Student: What is the target?

Tutor: It is an AbrB/MazE/SpoVT family DNA-binding domain-containing protein from Salipaludibacillus agaradhaerens, possibly just one domain of it. The site combines hydrophobic strand and helix surfaces with loops rich in polar and charged residues.

Student: Here is the target sequence: MENAHHLTLINTHLTCTFSRHQTVRLPYELRKKLPFLQRESVSVIFGDNQHEIKIVRPGPESYHNEMSVNKNGTIRIPSEIKKFMSIKEGDVLSIFLFHNHEGLVLYRC

The starting binder is an antibody Fv, numbered sequentially along each chain: VH: EVQLVESGGGLVQPGGSLRLSCAASGFTIYYMAMHWVRQAPGKGLEWVASINTFEGSTSYADSVKGRFTISADTSKNTAYLQMNSLRAEDTAVYYCARGGYRGFYKVIDYWGQGTLVTVSS VL: DIQMTQSPSSLSASVGDRVTITCRASQSIFNGLAWYQQKPGKAPKLLIYSASNLESGVPSRFSGSRSGTDFTLTISSLQPEDFATYYCQQGAPGYSGRLTFGQGTKVEIK

Here is the predicted structure of the unmutated complex.
Amino acid sequence: MENAHHLTLINTHLTCTFSRHQTVRLPYELRKKLPFLQRESVSVIFGDNQHEIKIVRPGPESYHNEMSVNKNGTIRIPSEIKKFMSIKEGDVLSIFLFHNHEGLVLYRC
Amino acid sequence: EVQLVESGGGLVQPGGSLRLSCAASGFTIYYMAMHWVRQAPGKGLEWVASINTFEGSTSYADSVKGRFTISADTSKNTAYLQMNSLRAEDTAVYYCARGGYRGFYKVIDYWGQGTLVTVSS
Amino acid sequence: DIQMTQSPSSLSASVGDRVTITCRASQSIFNGLAWYQQKPGKAPKLLIYSASNLESGVPSRFSGSRSGTDFTLTISSLQPEDFATYYCQQGAPGYSGRLTFGQGTKVEIK
Repeated sequence: MENAHHLTLINTHLTCTFSRHQTVRLPYELRKKLPFLQRESVSVIFGDNQHEIKIVRPGPESYHNEMSVNKNGTIRIPSEIKKFMSIKEGDVLSIFLFHNHEGLVLYRC
Repeated sequence: EVQLVESGGGLVQPGGSLRLSCAASGFTIYYMAMHWVRQAPGKGLEWVASINTFEGSTSYADSVKGRFTISADTSKNTAYLQMNSLRAEDTAVYYCARGGYRGFYKVIDYWGQGTLVTVSS
Repeated sequence: DIQMTQSPSSLSASVGDRVTITCRASQSIFNGLAWYQQKPGKAPKLLIYSASNLESGVPSRFSGSRSGTDFTLTISSLQPEDFATYYCQQGAPGYSGRLTFGQGTKVEIK
């Protein structure tokens, strides 16, 4: 972990996997705790480097990148972000949580 | 309507300190990145510092690290720039700026009108 | 660090001219480039985001394009209100909230 950003996040010790359908499925343990994942769309935005993606509660500045959260906790990853990260089917992402519980960082080691 | 109003600029001697304020209205700064960007007389734009209160992060240009501190008070909807150990090269108009995303990329979508800081003997 | 090299530093043009300004990134930033216009004594104003998208209210004579790490702002028919200084800005991921501006291009009346 080379980015000091992770020192200010909560490590969930959970992971998700990038699917052949360009999606990630968030673990149920997380989804039951996080209201922003249950009934709303999320903003999927670039992380601070090529190893990260951010998934956050939508706000006024992020409406252009909203993605639906499917009932199974599945979120589609935009092609631009897949390309930037060079992420492939089967890649495992560690899940970090903002202290406000309104956003996640997915990190590929 | 989004407004950003900077204040706190003025004349200060080298080695001195100054605190800039940016009062925001028309949105809550909690959800938006806030930036300070400066422009020396006759020169281009230089990013100085950013705060994202939602994420709990700050970042600084190398030229100001260790001397400047960006902060925010969400109850007052105000961002601040504490400037210490000021140097002549810090002389500039300081803009407060609201950051956002267009598509997937960071932009600045609103700027204040700026406050002048002059560092001179 | 990502460096943005903007050119030219200044140019002279007449009303009605086609004006082209370029910005080169030192490494790939994908479409993570914005263009700003600044008139004397005023704060900058966002013109173009994500390399090629016009901000709301910006006239269609402005356009942006990308080829690899080279980005271009074009004004198809220069108007009197377009005499200003233009800046590119990278907002790509990879530098923990850092933003980088090009040096600026002053567009002057000929």

Tutor: All structures and binding effects here are predictions, and none of these binders has been made or tested. Each variant is compared with the reference, the best design so far.

Student: What does heavy-chain F54Y, in CDR-H2, do?

Tutor: The modelled interface deteriorates. Phe54 rests against target Val56, Phe98 and Glu102, and its backbone hydrogen-bonds to Asn100. The tyrosine variant has no reliable placement, but a hydroxyl may suit this largely hydrophobic spot poorly.

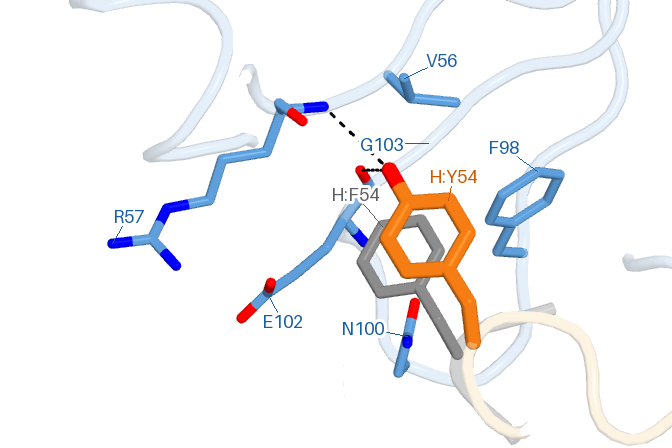
Heavy-chain F54Y, with the old side chain in gray, the new one in orange and target residues, including Val56, Phe98 and Glu102, in blue. These views use one predicted model apiece and draw its polar contacts as dashes; the description keeps to bonds found in a majority of the models.

Student: And heavy-chain E55D, next door?

Tutor: Predicted affinity decreases sharply. Glu55 forms a salt bridge with target Lys54 and lies against Phe98. Aspartate keeps the charge but is a methylene shorter, so reach probably matters, though the variant's pose is too uncertain to confirm that.

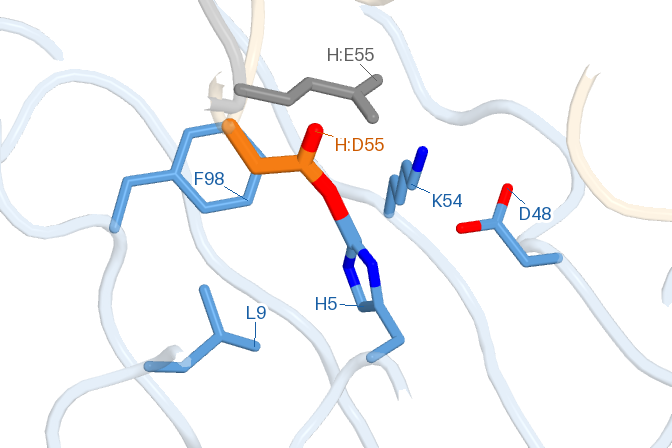
Heavy-chain E55D with target Asp48, Lys54 and Phe98.

Student: What about heavy-chain Y30T, in CDR-H1?

Tutor: It is predicted to bind much more weakly. Tyr30 hydrogen-bonds to target Asn100. Threonine also has a hydroxyl, but presumably holds it too near the backbone to substitute. No dependable pose emerges.

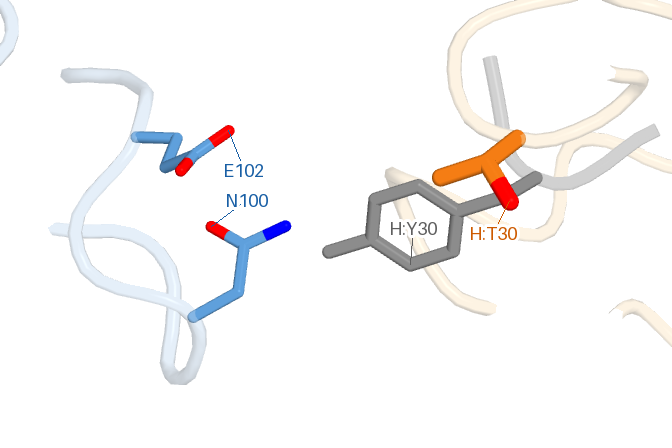
Heavy-chain Y30T with target Asn100 and Glu102.

Student: How does heavy-chain G103H, in CDR-H3, fare?

Tutor: Predicted affinity is about the same. Gly103 only grazes target His64 and Asn65, and histidine finds no consistent partner, so the added ring seems to contribute little. The glycine stays.

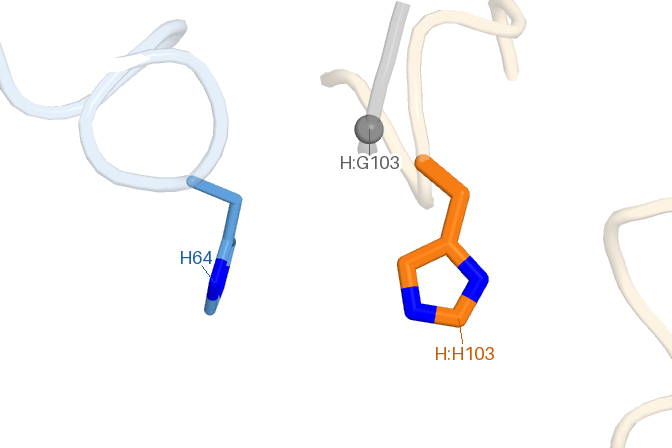
Heavy-chain G103H with target His64.

Student: And light-chain Y95F, in CDR-L3?

Tutor: The modelled interface is no better or worse. Tyr95 makes a backbone-to-backbone hydrogen bond with target Asp48. Phe95 merely brushes that residue, while light-chain Ser96 takes over the bond. The hydroxyl appears dispensable, but the reference stands.

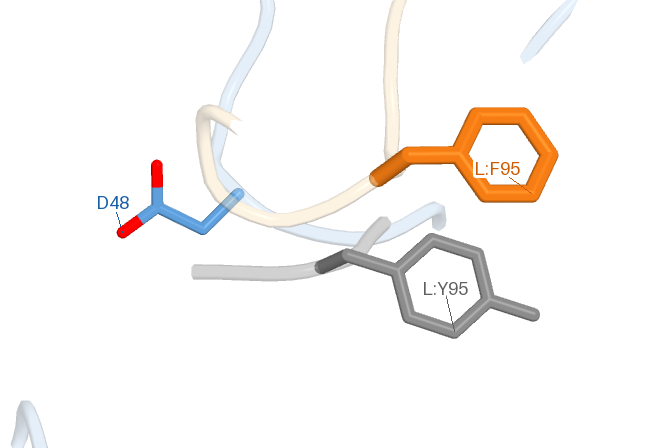
Light-chain Y95F with target Asp48.

Student: What happens with heavy-chain E55G?

Tutor: The modelled interface deteriorates badly. Glycine removes the side chain that pairs with target Lys54 and covers Phe98, and it may also loosen the loop. The variant cannot be placed with confidence. Together with the aspartate result, this suggests a need for glutamate's length as well as its charge.

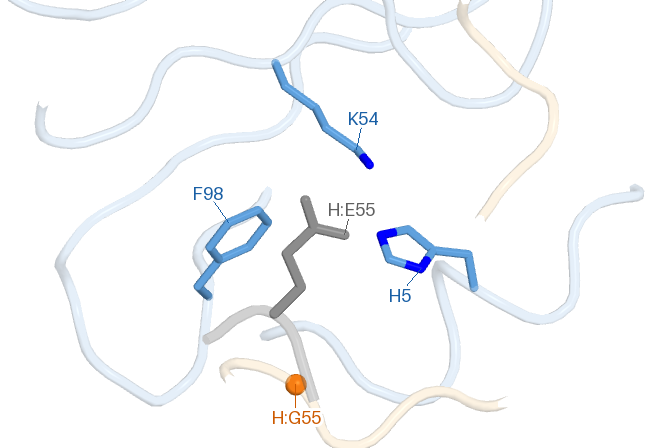
Heavy-chain E55G laid onto the earlier design's pose, with target Lys54 and Phe98.

Student: And heavy-chain F54W?

Tutor: Predicted affinity decreases steeply, and the binding geometry becomes uncertain. The space that phenylalanine occupies against target Val56, Phe98 and Glu102 may be too snug for an indole.

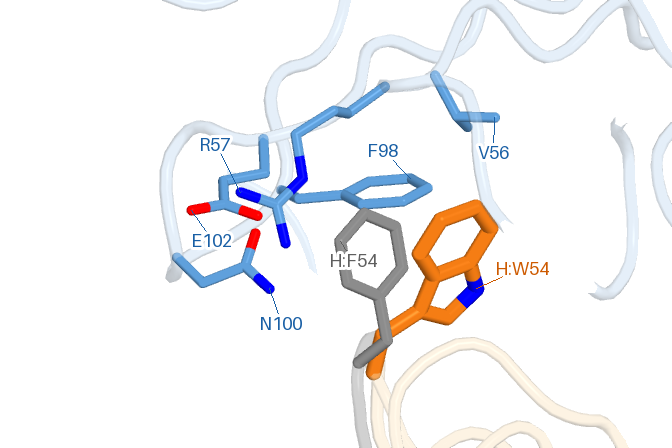
Heavy-chain F54W with target Val56, Phe98 and Glu102.

Student: What does heavy-chain M32Y, in CDR-H1, do?

Tutor: It is predicted to bind more tightly and becomes the reference. Met32 rests on target Glu61. Tyr32 lies against both Pro60 and Glu61 and hydrogen-bonds to the Pro60 backbone. Aromatic rings sit well on proline, and the hydroxyl adds a polar anchor, which probably explains the gain. Elsewhere, light-chain Gly94 and Ser96 gain backbone bonds with target Gly47 and Asp48, respectively.

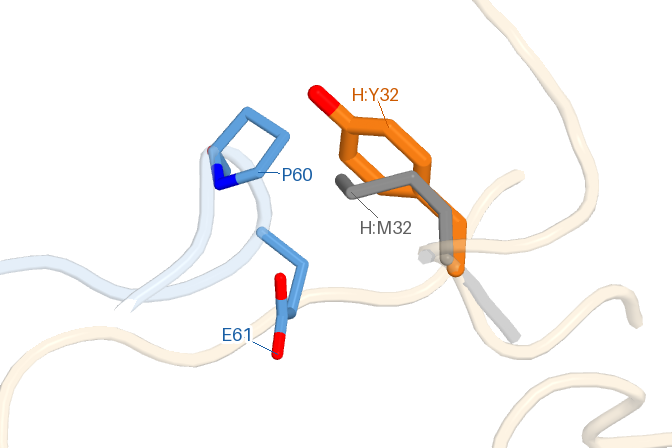
Heavy-chain M32Y with target Pro60 and Glu61.

Student: What about heavy-chain F54Y on this reference?

Tutor: It is predicted to bind far more weakly. Tyr54 hydrogen-bonds to the backbones of target Arg57 and Glu102, but gives up phenylalanine's packing against Arg57, Phe98 and Asn100. Heavy-chain Tyr31 also loses contact with Arg57, and light-chain Gly94 loses its bond to Gly47. The new hydrogen bonds apparently cannot repay the disturbed fit.

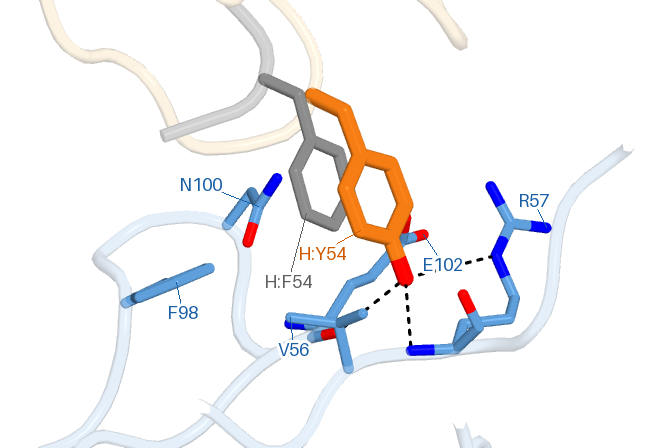
Heavy-chain F54Y with target Val56, Arg57, Phe98, Asn100 and Glu102.

Student: And heavy-chain Y105V, in CDR-H3?

Tutor: The modelled interface deteriorates greatly. Tyr105 lies against target Phe46, and a short, branched valine probably cannot replace that ring-to-ring contact. This is an inference, since the variant has no trustworthy pose.

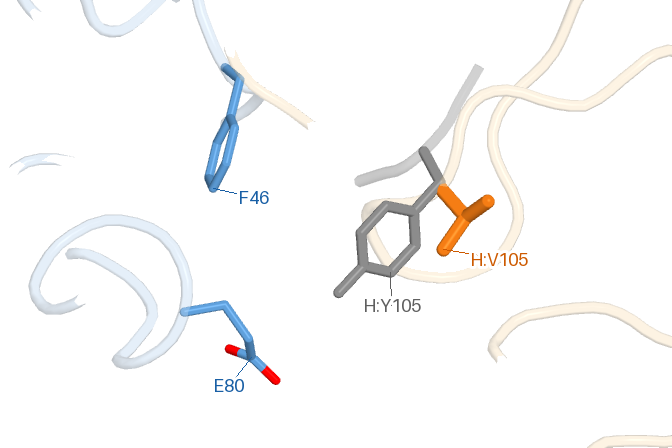
Heavy-chain Y105V with target Phe46 and Glu80.

Student: How about heavy-chain R102F, in the same loop?

Tutor: Predicted affinity decreases markedly. Arg102 rests against target Tyr63, while the phenylalanine variant finds no convincing position on the target. A rigid ring may be hard to accommodate where a flexible chain fits.

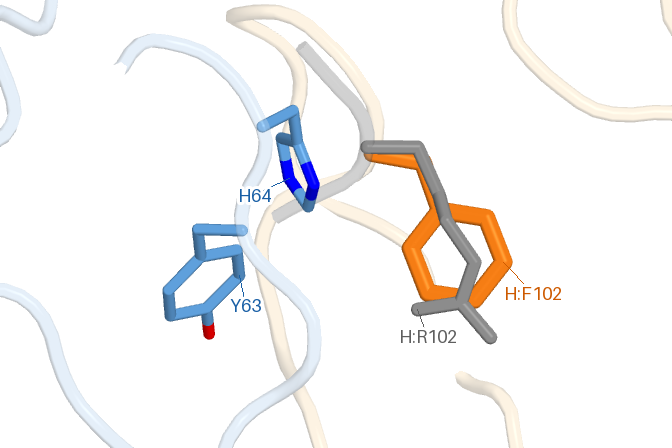
Heavy-chain R102F with target Tyr63 and His64.

Student: What comes of heavy-chain Y31R, in CDR-H1?

Tutor: Predicted affinity increases, and the swap joins Tyr32 in the reference. Tyr31 lies against target Arg57 and Pro60. Arg31 hydrogen-bonds to the backbones of Arg57 and Pro58, rests on Glu61 and forms a salt bridge with it. These interactions seem to outweigh the nearby positive charge of Arg57. Heavy-chain Tyr105 also gains packing and a hydrogen bond with target Glu80.

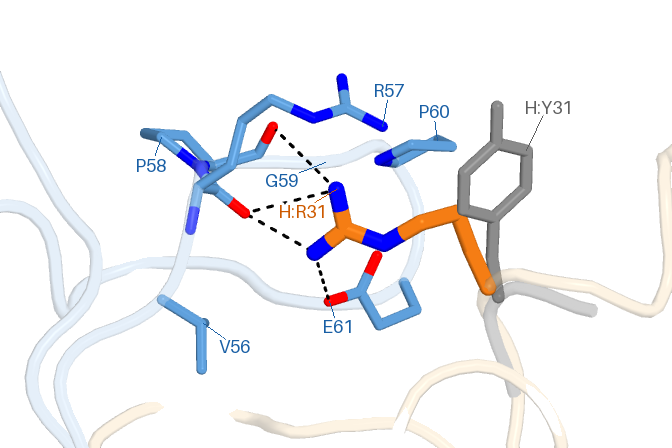
Heavy-chain Y31R with target Arg57, Pro58, Pro60 and Glu61.

Student: And heavy-chain R31Q?

Tutor: The modelled interface deteriorates severely. Gln31 simply leans on target Pro60, without the salt bridge or backbone bonds. Heavy-chain Tyr101 gains contact with Glu61, but heavy-chain Tyr32 loses its bond to Pro60, and Tyr101 and Arg102 lose their hold on target Tyr63. Polarity alone seems unable to replace arginine's charge and reach.

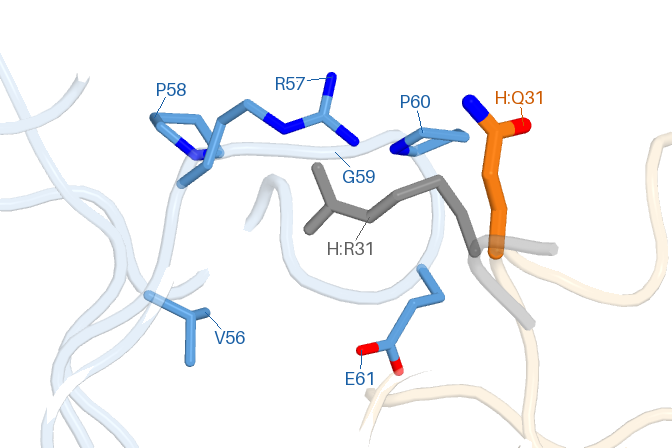
Heavy-chain R31Q with target Arg57, Pro58, Pro60 and Glu61.

Student: What does heavy-chain R102V do?

Tutor: Predicted affinity hardly changes, so arginine stays. Valine only skims target Tyr63 and His64, which suggests that arginine's packing and charge contribute little. Phenylalanine's trouble is then more likely its shape than the loss of arginine.

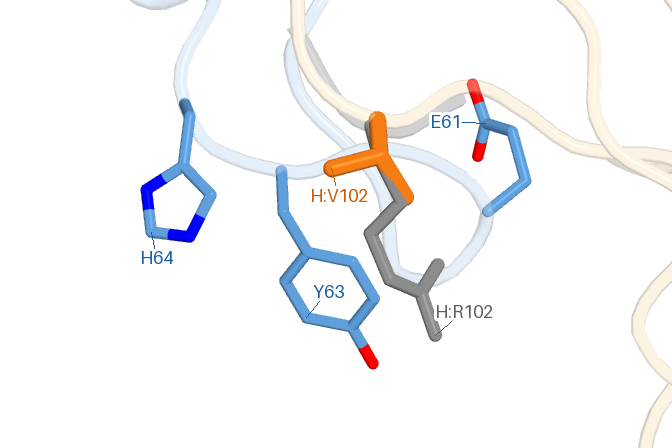
Heavy-chain R102V with target Tyr63 and His64.

Student: And light-chain S96V, in CDR-L3?

Tutor: It is predicted to bind about as tightly, and is not kept. Both side chains sit at the fringe of target Asp48. Heavy-chain Lys106 gains a salt bridge with Asp48 and light-chain Pro93 gains contact with Asn49, while light-chain Gly94 loses its bond to Gly47. These shifts may cancel out.

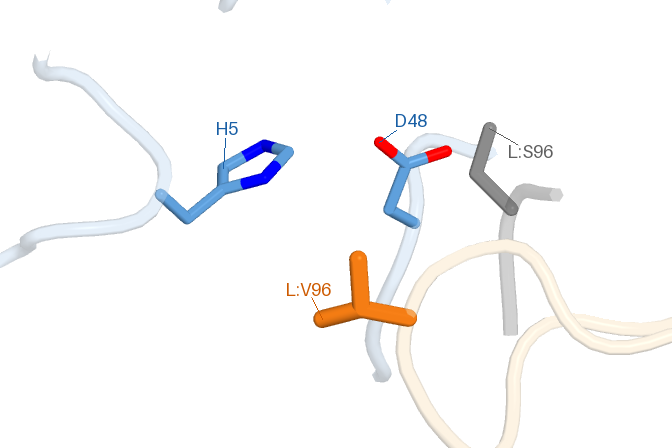
Light-chain S96V, the old binder laid onto the new pose, with target His5 and Asp48.

Student: What about light-chain Y95K?

Tutor: The modelled interface improves, making this the reference. Like tyrosine, lysine has only glancing contact with target Asp48. Light-chain Pro93 gains Asn49 and Gly94 loses Gly47, but both changes also accompany S96V without any benefit. Longer-range attraction to Asp48 is possible, though the contacts do not explain the gain.

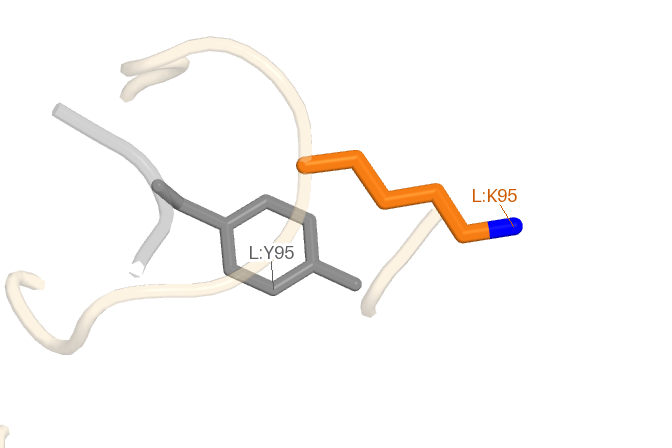
Light-chain Y95K, the old binder laid onto the new pose, with no target residue near enough to be drawn.

Student: And heavy-chain T58V, in CDR-H2?

Tutor: Predicted affinity stays roughly level, and threonine remains. Thr58 makes a backbone-to-backbone hydrogen bond with target His6, whereas valine has no lasting contact. That bond may count for little.

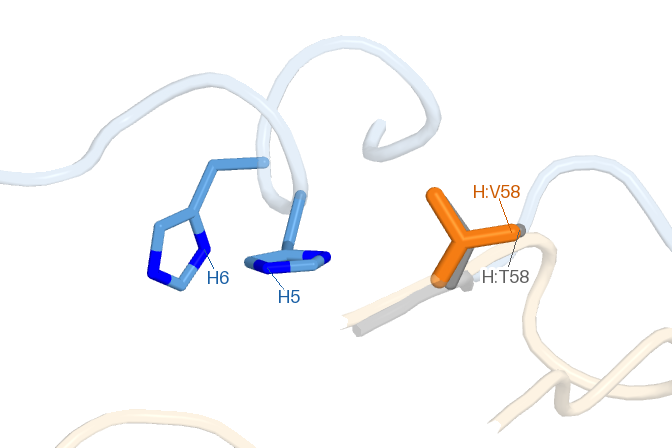
Heavy-chain T58V with target His5 and His6.

Student: Which design comes out best overall?

Tutor: The one carrying heavy-chain Y31R and M32Y with light-chain Y95K. It is predicted to bind far more tightly than the start, with a confidently modelled interface: VH: EVQLVESGGGLVQPGGSLRLSCAASGFTIYRYAMHWVRQAPGKGLEWVASINTFEGSTSYADSVKGRFTISADTSKNTAYLQMNSLRAEDTAVYYCARGGYRGFYKVIDYWGQGTLVTVSS VL: DIQMTQSPSSLSASVGDRVTITCRASQSIFNGLAWYQQKPGKAPKLLIYSASNLESGVPSRFSGSRSGTDFTLTISSLQPEDFATYYCQQGAPGKSGRLTFGQGTKVEIK

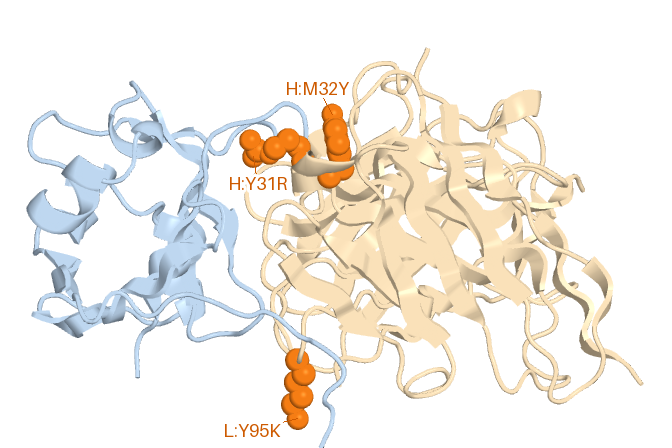
The final complex, with the target in pale blue, the binder in pale orange and the side chains that differ from the start as orange spheres.

Student: So what does this target want from a binder?

Tutor: On the heavy chain, the predictions favor a long cation at 31 and a tyrosine at 32, engaging the target loop from Arg57 to Glu61. They also favor Tyr30 reaching target Asn100, Phe54 against Val56 and Phe98, Glu55 paired with Lys54, and Tyr105 against Phe46 and Glu80. Lysine is preferred at light-chain 95, for unclear reasons.

Heavy-chain Tyr101 and Phe104 and light-chain Phe30 and Pro93 add packing on target Ile45, Phe46 and the helix from Glu80 to Phe84, though no variant probes them. Heavy-chain 58 and 103 and light-chain 96 tolerate the swaps tried.

The predictions disfavor shortening heavy-chain 30, 55 or 105, putting glutamine at 31, enlarging the ring or adding a hydroxyl at 54, and placing phenylalanine at 102.